The target was a glutaredoxin family protein from Chloroflexota.

Target sequence: MPTIILYHRDGCHLCEQVLWELRPHTARLGIRVQEVDITADPALWQRFRYLIPVIETPTRAFFAPIDMEELLQELEEVA

Starting nanobody, numbered sequentially along its chain: DVQLVESGGGLVQPGGSLRLSCAASESIYRFLLMAWYRQGPGEQRELVAVIFSDGSTNYADSVKGRFTISRDNAKNMVYLLMSNLRPEDTAVYYCNRGPVSPWGQGTQVTVSS

The predicted pose of the binder on its target:
């Protein structure tokens, strides 16, 4: 089953917005979203704290600001 | 999903060296990162070293200067060179593309005092 990874933290408004927008599409396409809290690992925090939300699909990574049309098009191809 | 198989662990004396290997079942060159984690007895799994797609690396403070993460994209391999090993480095070491399921079997490293 295809999986995408979301790098995020609590209190990230843009991260919550992206998750909300993704939900109906990932559910429809059978795509699993695995959330990674970057605050749990100092090395991830140091690298990603100014870049979140970051989404990794099977083919590439998307960094904030995320082009949601482009991301959703990629998800259709992965599904 | 990609399968990751860890190897290279063993019993080593304090001050010794080991190189861990992680074999991937498919190409890893596009992954945002590859990392080594470890879990000691009764402890939570912790990130030890990470290598990002641009080649940059980062390390847990406890291993900085002693461990080196590297990768070979052509062979789909990730390595952890461990030097100057200490008893507190004893753990099961895991390779992964982030702290995400599923986890492999890991490879046991034991540093005897």
């Amino acid at each position: 089953m295809p999986t995408i990874i979301l790098y995020h933290r609590d209190g990230c408004h843009l991260c919550e917005q992206v998750l909300w927008e993704l939900r109906p599409h990932t559910a429809r396409l059978g795509i699993r979203v695995q959330e990674v809290d970057i605050t749990a690992d100092p090395a991830l925090w140091q690298r990603f704290r100014y870049l979140i939300p970051v989404i990794e699909t099977p083919t590439r990574a998307f960094f904030a600001p995320i082009d949601m049309e482009e991301l959703l098009q990629e998800l259709e191809e992965v599904a | 999903d990609v399968q990751l198989v860890e190897s290279g662990g063993g019993l080593v004396q304090p001050g010794g060296s080991l190189r861990l290997s992680c074999a991937a079942s498919e190409s890893i060159y596009r992954f945002l990162l590859m990392a080594w984690y470890r879990q000691g007895p009764g402890e939570q799994r912790e990130l030890v070293a990470v290598i990002f797609s641009d080649g940059s690396t980062n390390y847990a403070d406890s291993v900085k200067g002693r461990f080196t993460i590297s990768r070979d994209n052509a062979k789909n391999m990730v390595y952890l060179l461990m030097s100057n090993l200490r008893p507190e480095d004893t753990a099961v070491y895991y390779c992964n593309r982030g702290p995400v399921s599923p986890w492999g079997q890991g490879t046991q490293v034991t540093v005897s005092s």

All the structures and binding effects here came from computation alone, with nothing measured.

We began with P99G and V100L in the binder's CDR3, where Pro99 had rested against the target's Val36, and Val100 against Ile5 and Gln34. Computationally, this mutant bound more favorably than the starting nanobody, and it became the working design. Gly99 made no lasting contact, but Leu100 reached all three target residues, perhaps because a longer side chain on a more flexible loop could span them. Elsewhere, the binder's Asp1 gained a hydrogen bond to the target's Thr3, its Arg30 settled against Thr59, and its Leu32 lost touch with Phe63. Neither substitution could be credited alone.

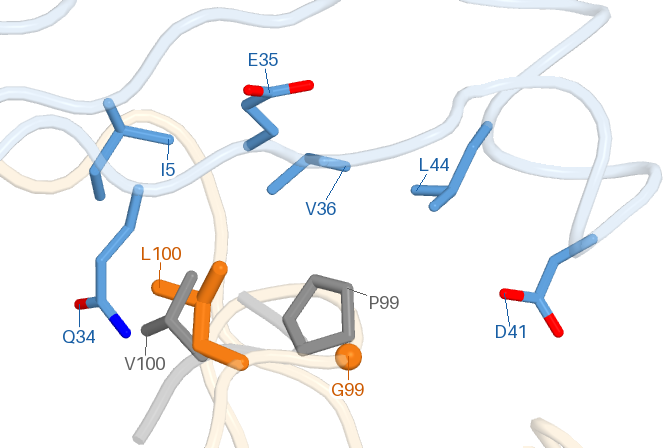
P99G and V100L near the target's Ile5, Gln34 and Val36, with old side chains gray, new ones orange and target residues blue. Each close-up shows one of several predicted models, with close polar atoms joined by dashes; some don't hold up in repeat predictions, and the text doesn't count them.

Next came L32I and N58Q. In CDR1, Leu32 had touched the target's Tyr7, Glu56 and Ala61, with a backbone hydrogen bond to Glu56. In CDR2, Asn58 had touched Ala43 and hydrogen-bonded to Gln46. Incorporating the pair was predicted to reduce affinity sharply. No reliable complex emerged, so we could not tell which contacts had suffered.

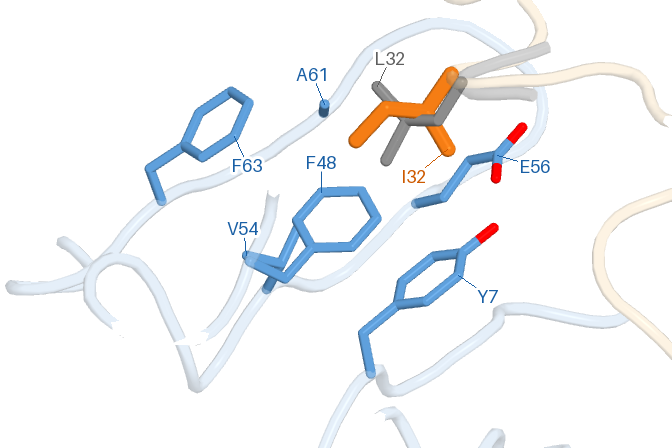
L32I with the target's Tyr7, Phe48, Glu56 and Ala61.

F31L replaced a CDR1 phenylalanine that only grazed the target's Glu56. The variant was thought to leave the binder about as able to bind, and the working design kept Phe31. Leucine grazed Glu56 too, suggesting that an aromatic ring was not essential here.

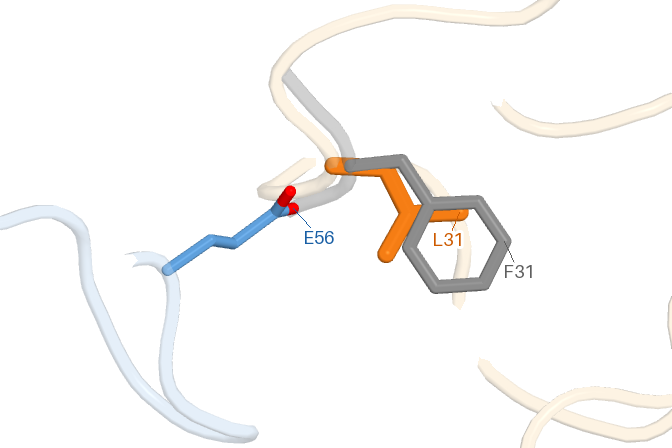
F31L beside the target's Glu56.

D54I and R97H altered two salt bridges, from CDR2's Asp54 to the target's Arg47 and from CDR3's Arg97 to its Glu56. The predicted effect on affinity was strongly detrimental. The mutant could not be placed with confidence. Isoleucine is uncharged and histidine mostly so, which probably left both target charges without partners.

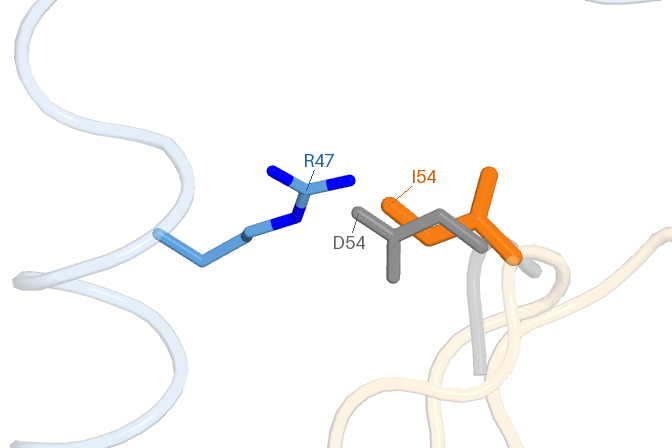
D54I, overlaid on the earlier pose, with the target's Arg47.

F52Y added a hydroxyl to the CDR2 ring that lay against the target's Arg47 and Phe48. By prediction, it made the binder bind much worse. Its position on the target became uncertain. The hydroxyl may have lacked room, or a hydrogen-bond partner, in that largely nonpolar contact.

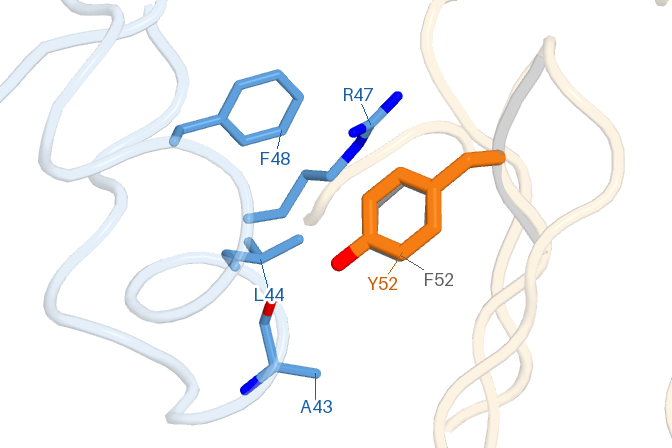
F52Y, overlaid on the earlier pose, with the target's Leu44, Arg47 and Phe48.

D54W and R97K returned to the binder residues paired with the target's Arg47 and Glu56. After these substitutions, the binder showed a large loss in computed affinity. There was no trustworthy structure to inspect. Lysine kept a positive charge, though with shorter reach, while tryptophan gave up a negative one, so either could have contributed.

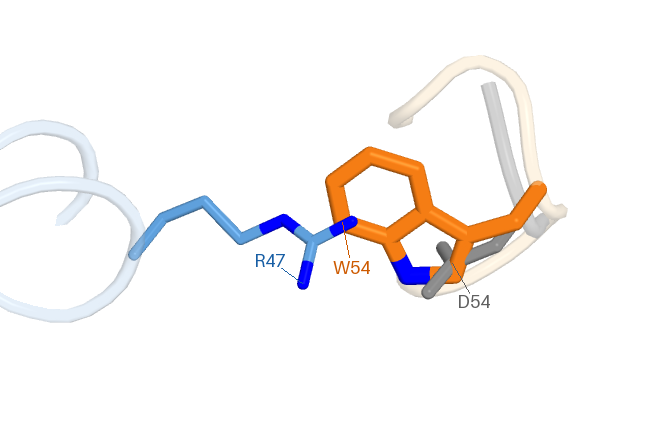
D54W, overlaid on the earlier pose, with the target's Arg47.

R97I changed only the arginine that paired with the target's Glu56. Computationally, this mutant bound far less favorably than the working design. It found no dependable binding arrangement. A short hydrocarbon cannot form a salt bridge, and that pairing was probably one of the anchors.

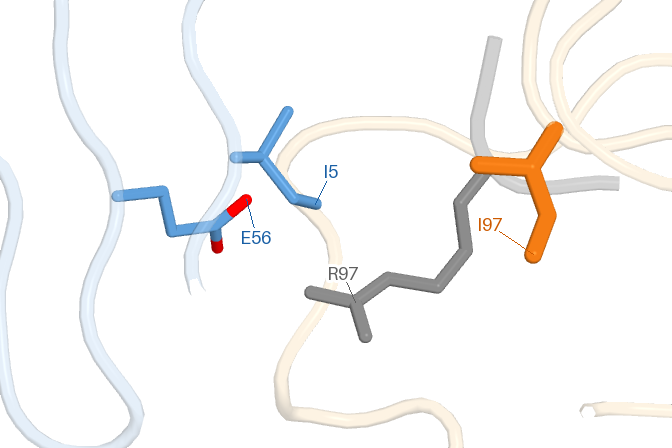
R97I with the target's Ile5 and Glu56.

We then came to R30G and G98L. CDR1's Arg30 had leaned on the target's Thr59 and hydrogen-bonded to its backbone, while CDR3's Gly98 had just brushed Val36 and Leu44. Incorporating both was expected to lower affinity greatly. The modelled complex was unreliable. Losing the arginine's hold and adding bulk at the glycine were both plausible causes.

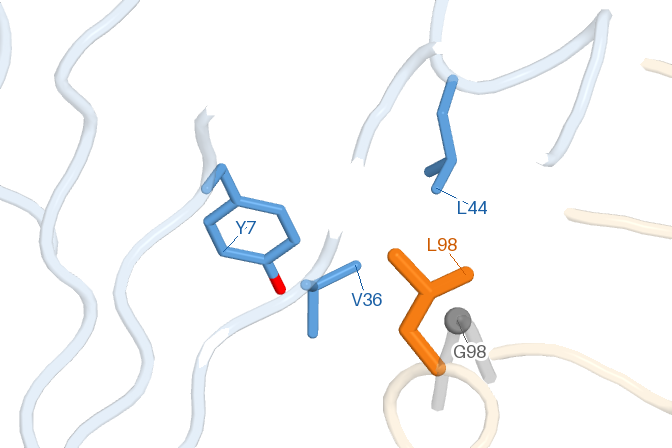
G98L with the target's Tyr7, Val36 and Leu44.

D54W was also tried alone, replacing the binder's partner for the target's Arg47. This variant was predicted to be much less able to bind. No convincing complex formed. Tryptophan can stack against arginine, but that apparently could not replace the charge pair. This also meant that the earlier double mutant said little about Lys97.

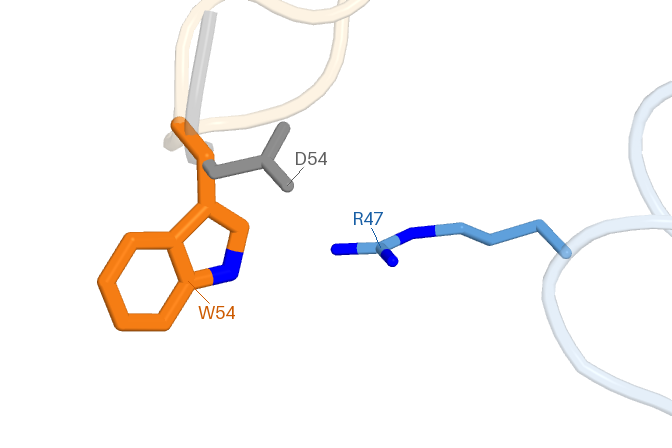
D54W alone, overlaid on the earlier pose, with the target's Arg47.

G98L by itself put a side chain where the binder had lightly touched the target's Val36 and Leu44. The expected effect on affinity was severely detrimental. The binder's placement was unresolved. Although those nonpolar neighbors might seem to suit leucine, there may have been no space, or the loop may have needed a backbone shape that only glycine adopts easily.

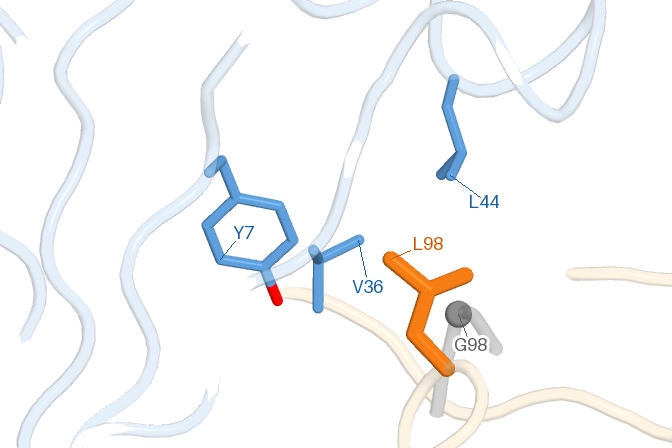
G98L alone with the target's Tyr7, Val36 and Leu44.

Another mutant combined L32F with G98L, changing the leucine against the target's Tyr7, Glu56 and Ala61 and the glycine near Val36 and Leu44. In the model, this made the binder bind far worse. Again the structure was uncertain. G98L had done as much alone, so we learned only that Phe32 did not rescue it.

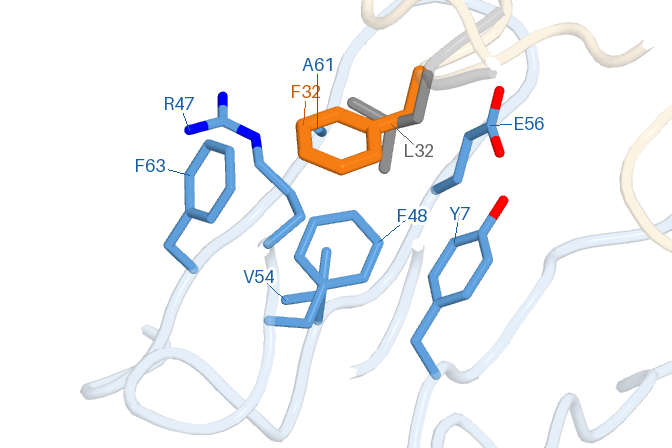
L32F with the target's Tyr7, Phe48, Glu56 and Ala61.

F31G removed the binder side chain that skimmed the target's Glu56. After this substitution, predicted affinity fell far below that of the working design. No binding mode could be trusted, which so faint a contact did not explain. Since leucine had been tolerated, bulk here may have supported the shape of CDR1.

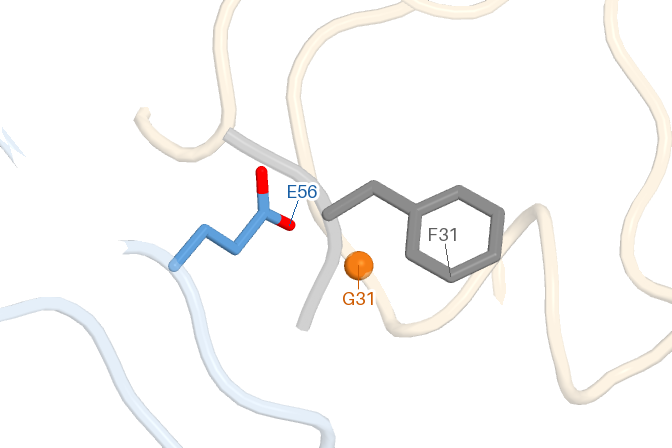
F31G, overlaid on the earlier pose, with the target's Glu56.

L32I was then tested alone, at the position touching the target's Tyr7, Glu56 and Ala61. Computationally, the mutant bound much less favorably than the working design. Yet isoleucine kept those contacts and the backbone hydrogen bond, and even reached Phe48, so the contacts did not explain the result. Branching close to the backbone may have strained the loop. The earlier loss with N58Q therefore could not be pinned on Gln58.

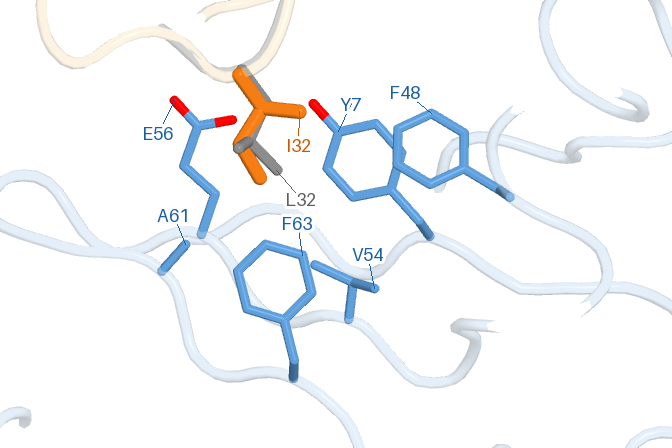
L32I alone with the target's Tyr7, Phe48, Glu56 and Ala61.

L32K brought a positive charge to that same binder position, beside the target's Tyr7, Glu56 and Ala61. Incorporating it was predicted to cut affinity steeply. The complex could not be modelled reliably. Despite the nearby glutamate, lysine probably fitted poorly in a mostly nonpolar spot that seemed particular about leucine's shape.

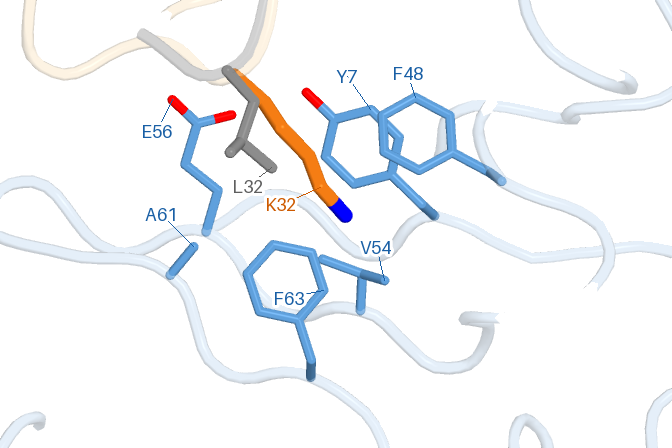
L32K, overlaid on the earlier pose, with the target's Tyr7, Glu56 and Ala61.

L33M and F52S changed two binder residues that met the target's Phe48, CDR1's Leu33 and CDR2's Phe52, the latter also touching Arg47. The variant was thought to be far less able to bind. It had no well-defined position on the target. Serine would have removed most of the ring's contact surface, though methionine's share of the loss was unknown.

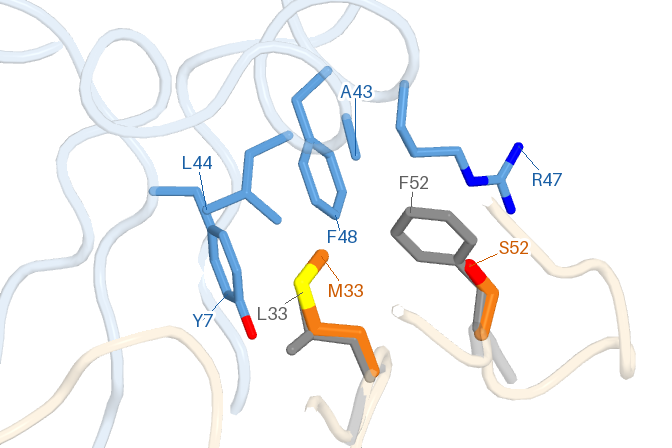
L33M and F52S, overlaid on the earlier pose, with the target's Tyr7, Arg47 and Phe48.

L33M was also paired with R97N, altering the binder's contact with the target's Phe48 and its salt bridge to Glu56. The computed effect on affinity was highly detrimental. No credible complex resulted. Short, neutral asparagine could not keep the salt bridge, which fitted the R97I result and left Met33 unjudged.

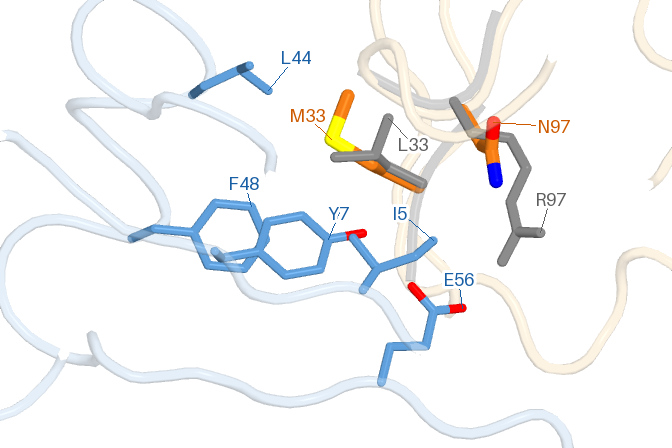
L33M and R97N, overlaid on the earlier pose, with the target's Tyr7, Phe48 and Glu56.

G98E placed an acid where the binder's glycine had brushed the target's Val36 and Leu44. By prediction, it made binding much worse. The arrangement was again in doubt. With leucine and glutamate both disfavored, limited space or backbone geometry seemed a likelier cause than charge alone.

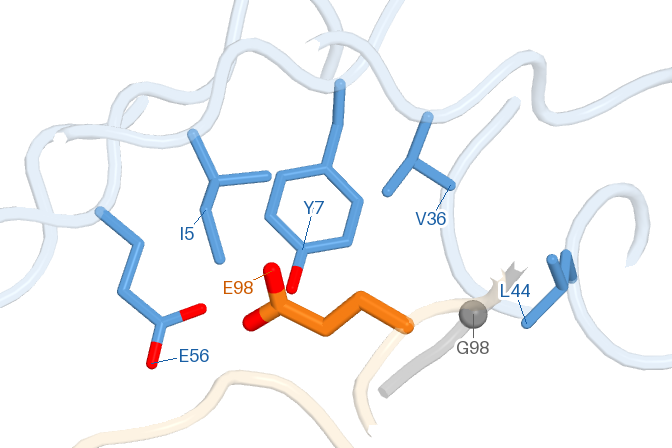
G98E, overlaid on the earlier pose, with the target's Val36, Leu44 and Glu56.

F31W enlarged the CDR1 ring that grazed the target's Glu56. After this substitution, the binder showed a gain in predicted affinity, and the mutant became the working design. Trp31 still made only a glancing contact. Elsewhere, the binder's Ser56 gained a hydrogen bond to the target's Arg47, and its Asp1 lost the one to Thr3. The benefit was probably indirect, with the larger ring steadying the loop, consistent with the leucine and glycine results.

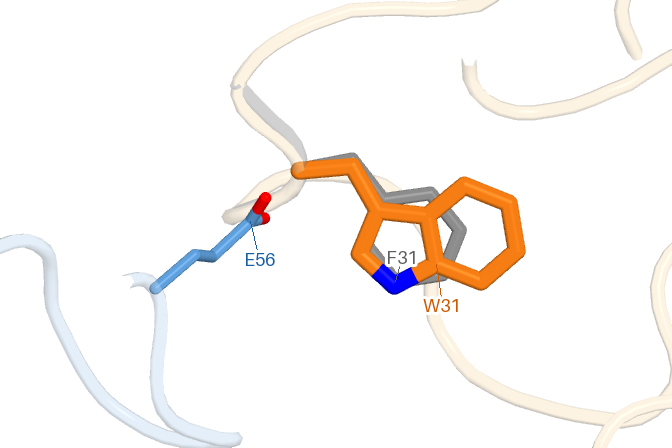
F31W beside the target's Glu56.

That mutant was the best overall. It carried F31W, P99G and V100L, had a confidently modelled interface, and was predicted to bind far better than the starting nanobody.

Final sequence: DVQLVESGGGLVQPGGSLRLSCAASESIYRWLLMAWYRQGPGEQRELVAVIFSDGSTNYADSVKGRFTISRDNAKNMVYLLMSNLRPEDTAVYYCNRGGLSPWGQGTQVTVSS

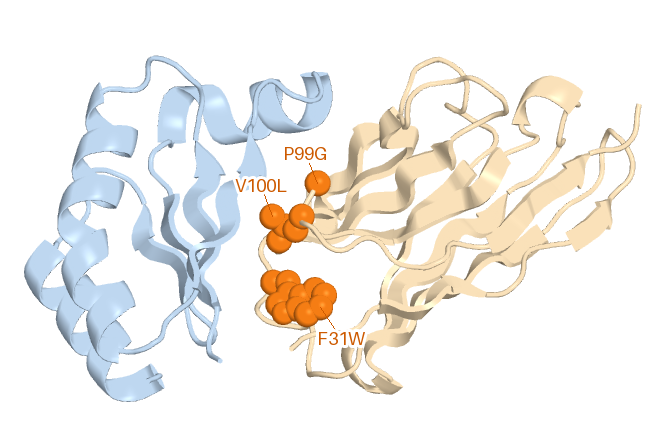
The final complex, with the target pale blue, the binder pale orange and side chains that differ from the start as orange spheres.

So what did this target want? The predictions favored two salt bridges, the binder's Asp54 to the target's Arg47 and its Arg97 to Glu56. Alongside them, they favored closely fitted nonpolar side chains: Leu32 against the target's Tyr7 and Ala61, and Phe52 against Arg47 and Phe48. They also favored a bulky residue at binder position 31, ideally tryptophan, and Gly99 together with Leu100 over the target's Ile5, Gln34 and Val36.

Other contacts completed the interface without being tested singly. The binder's Leu33 met Tyr7 and Phe48, its framework Leu47 met Asp41, and its Arg30, Ser56, Asn58 and Ser101 hydrogen-bonded to the target's Thr59, Arg47, Gln46 and Gln34, respectively.

The predictions argued against neutralizing either salt bridge, adding a side chain at the binder's Gly98, or stripping the one at position 31. Even changes as modest as L32I and F52Y were strongly disfavored.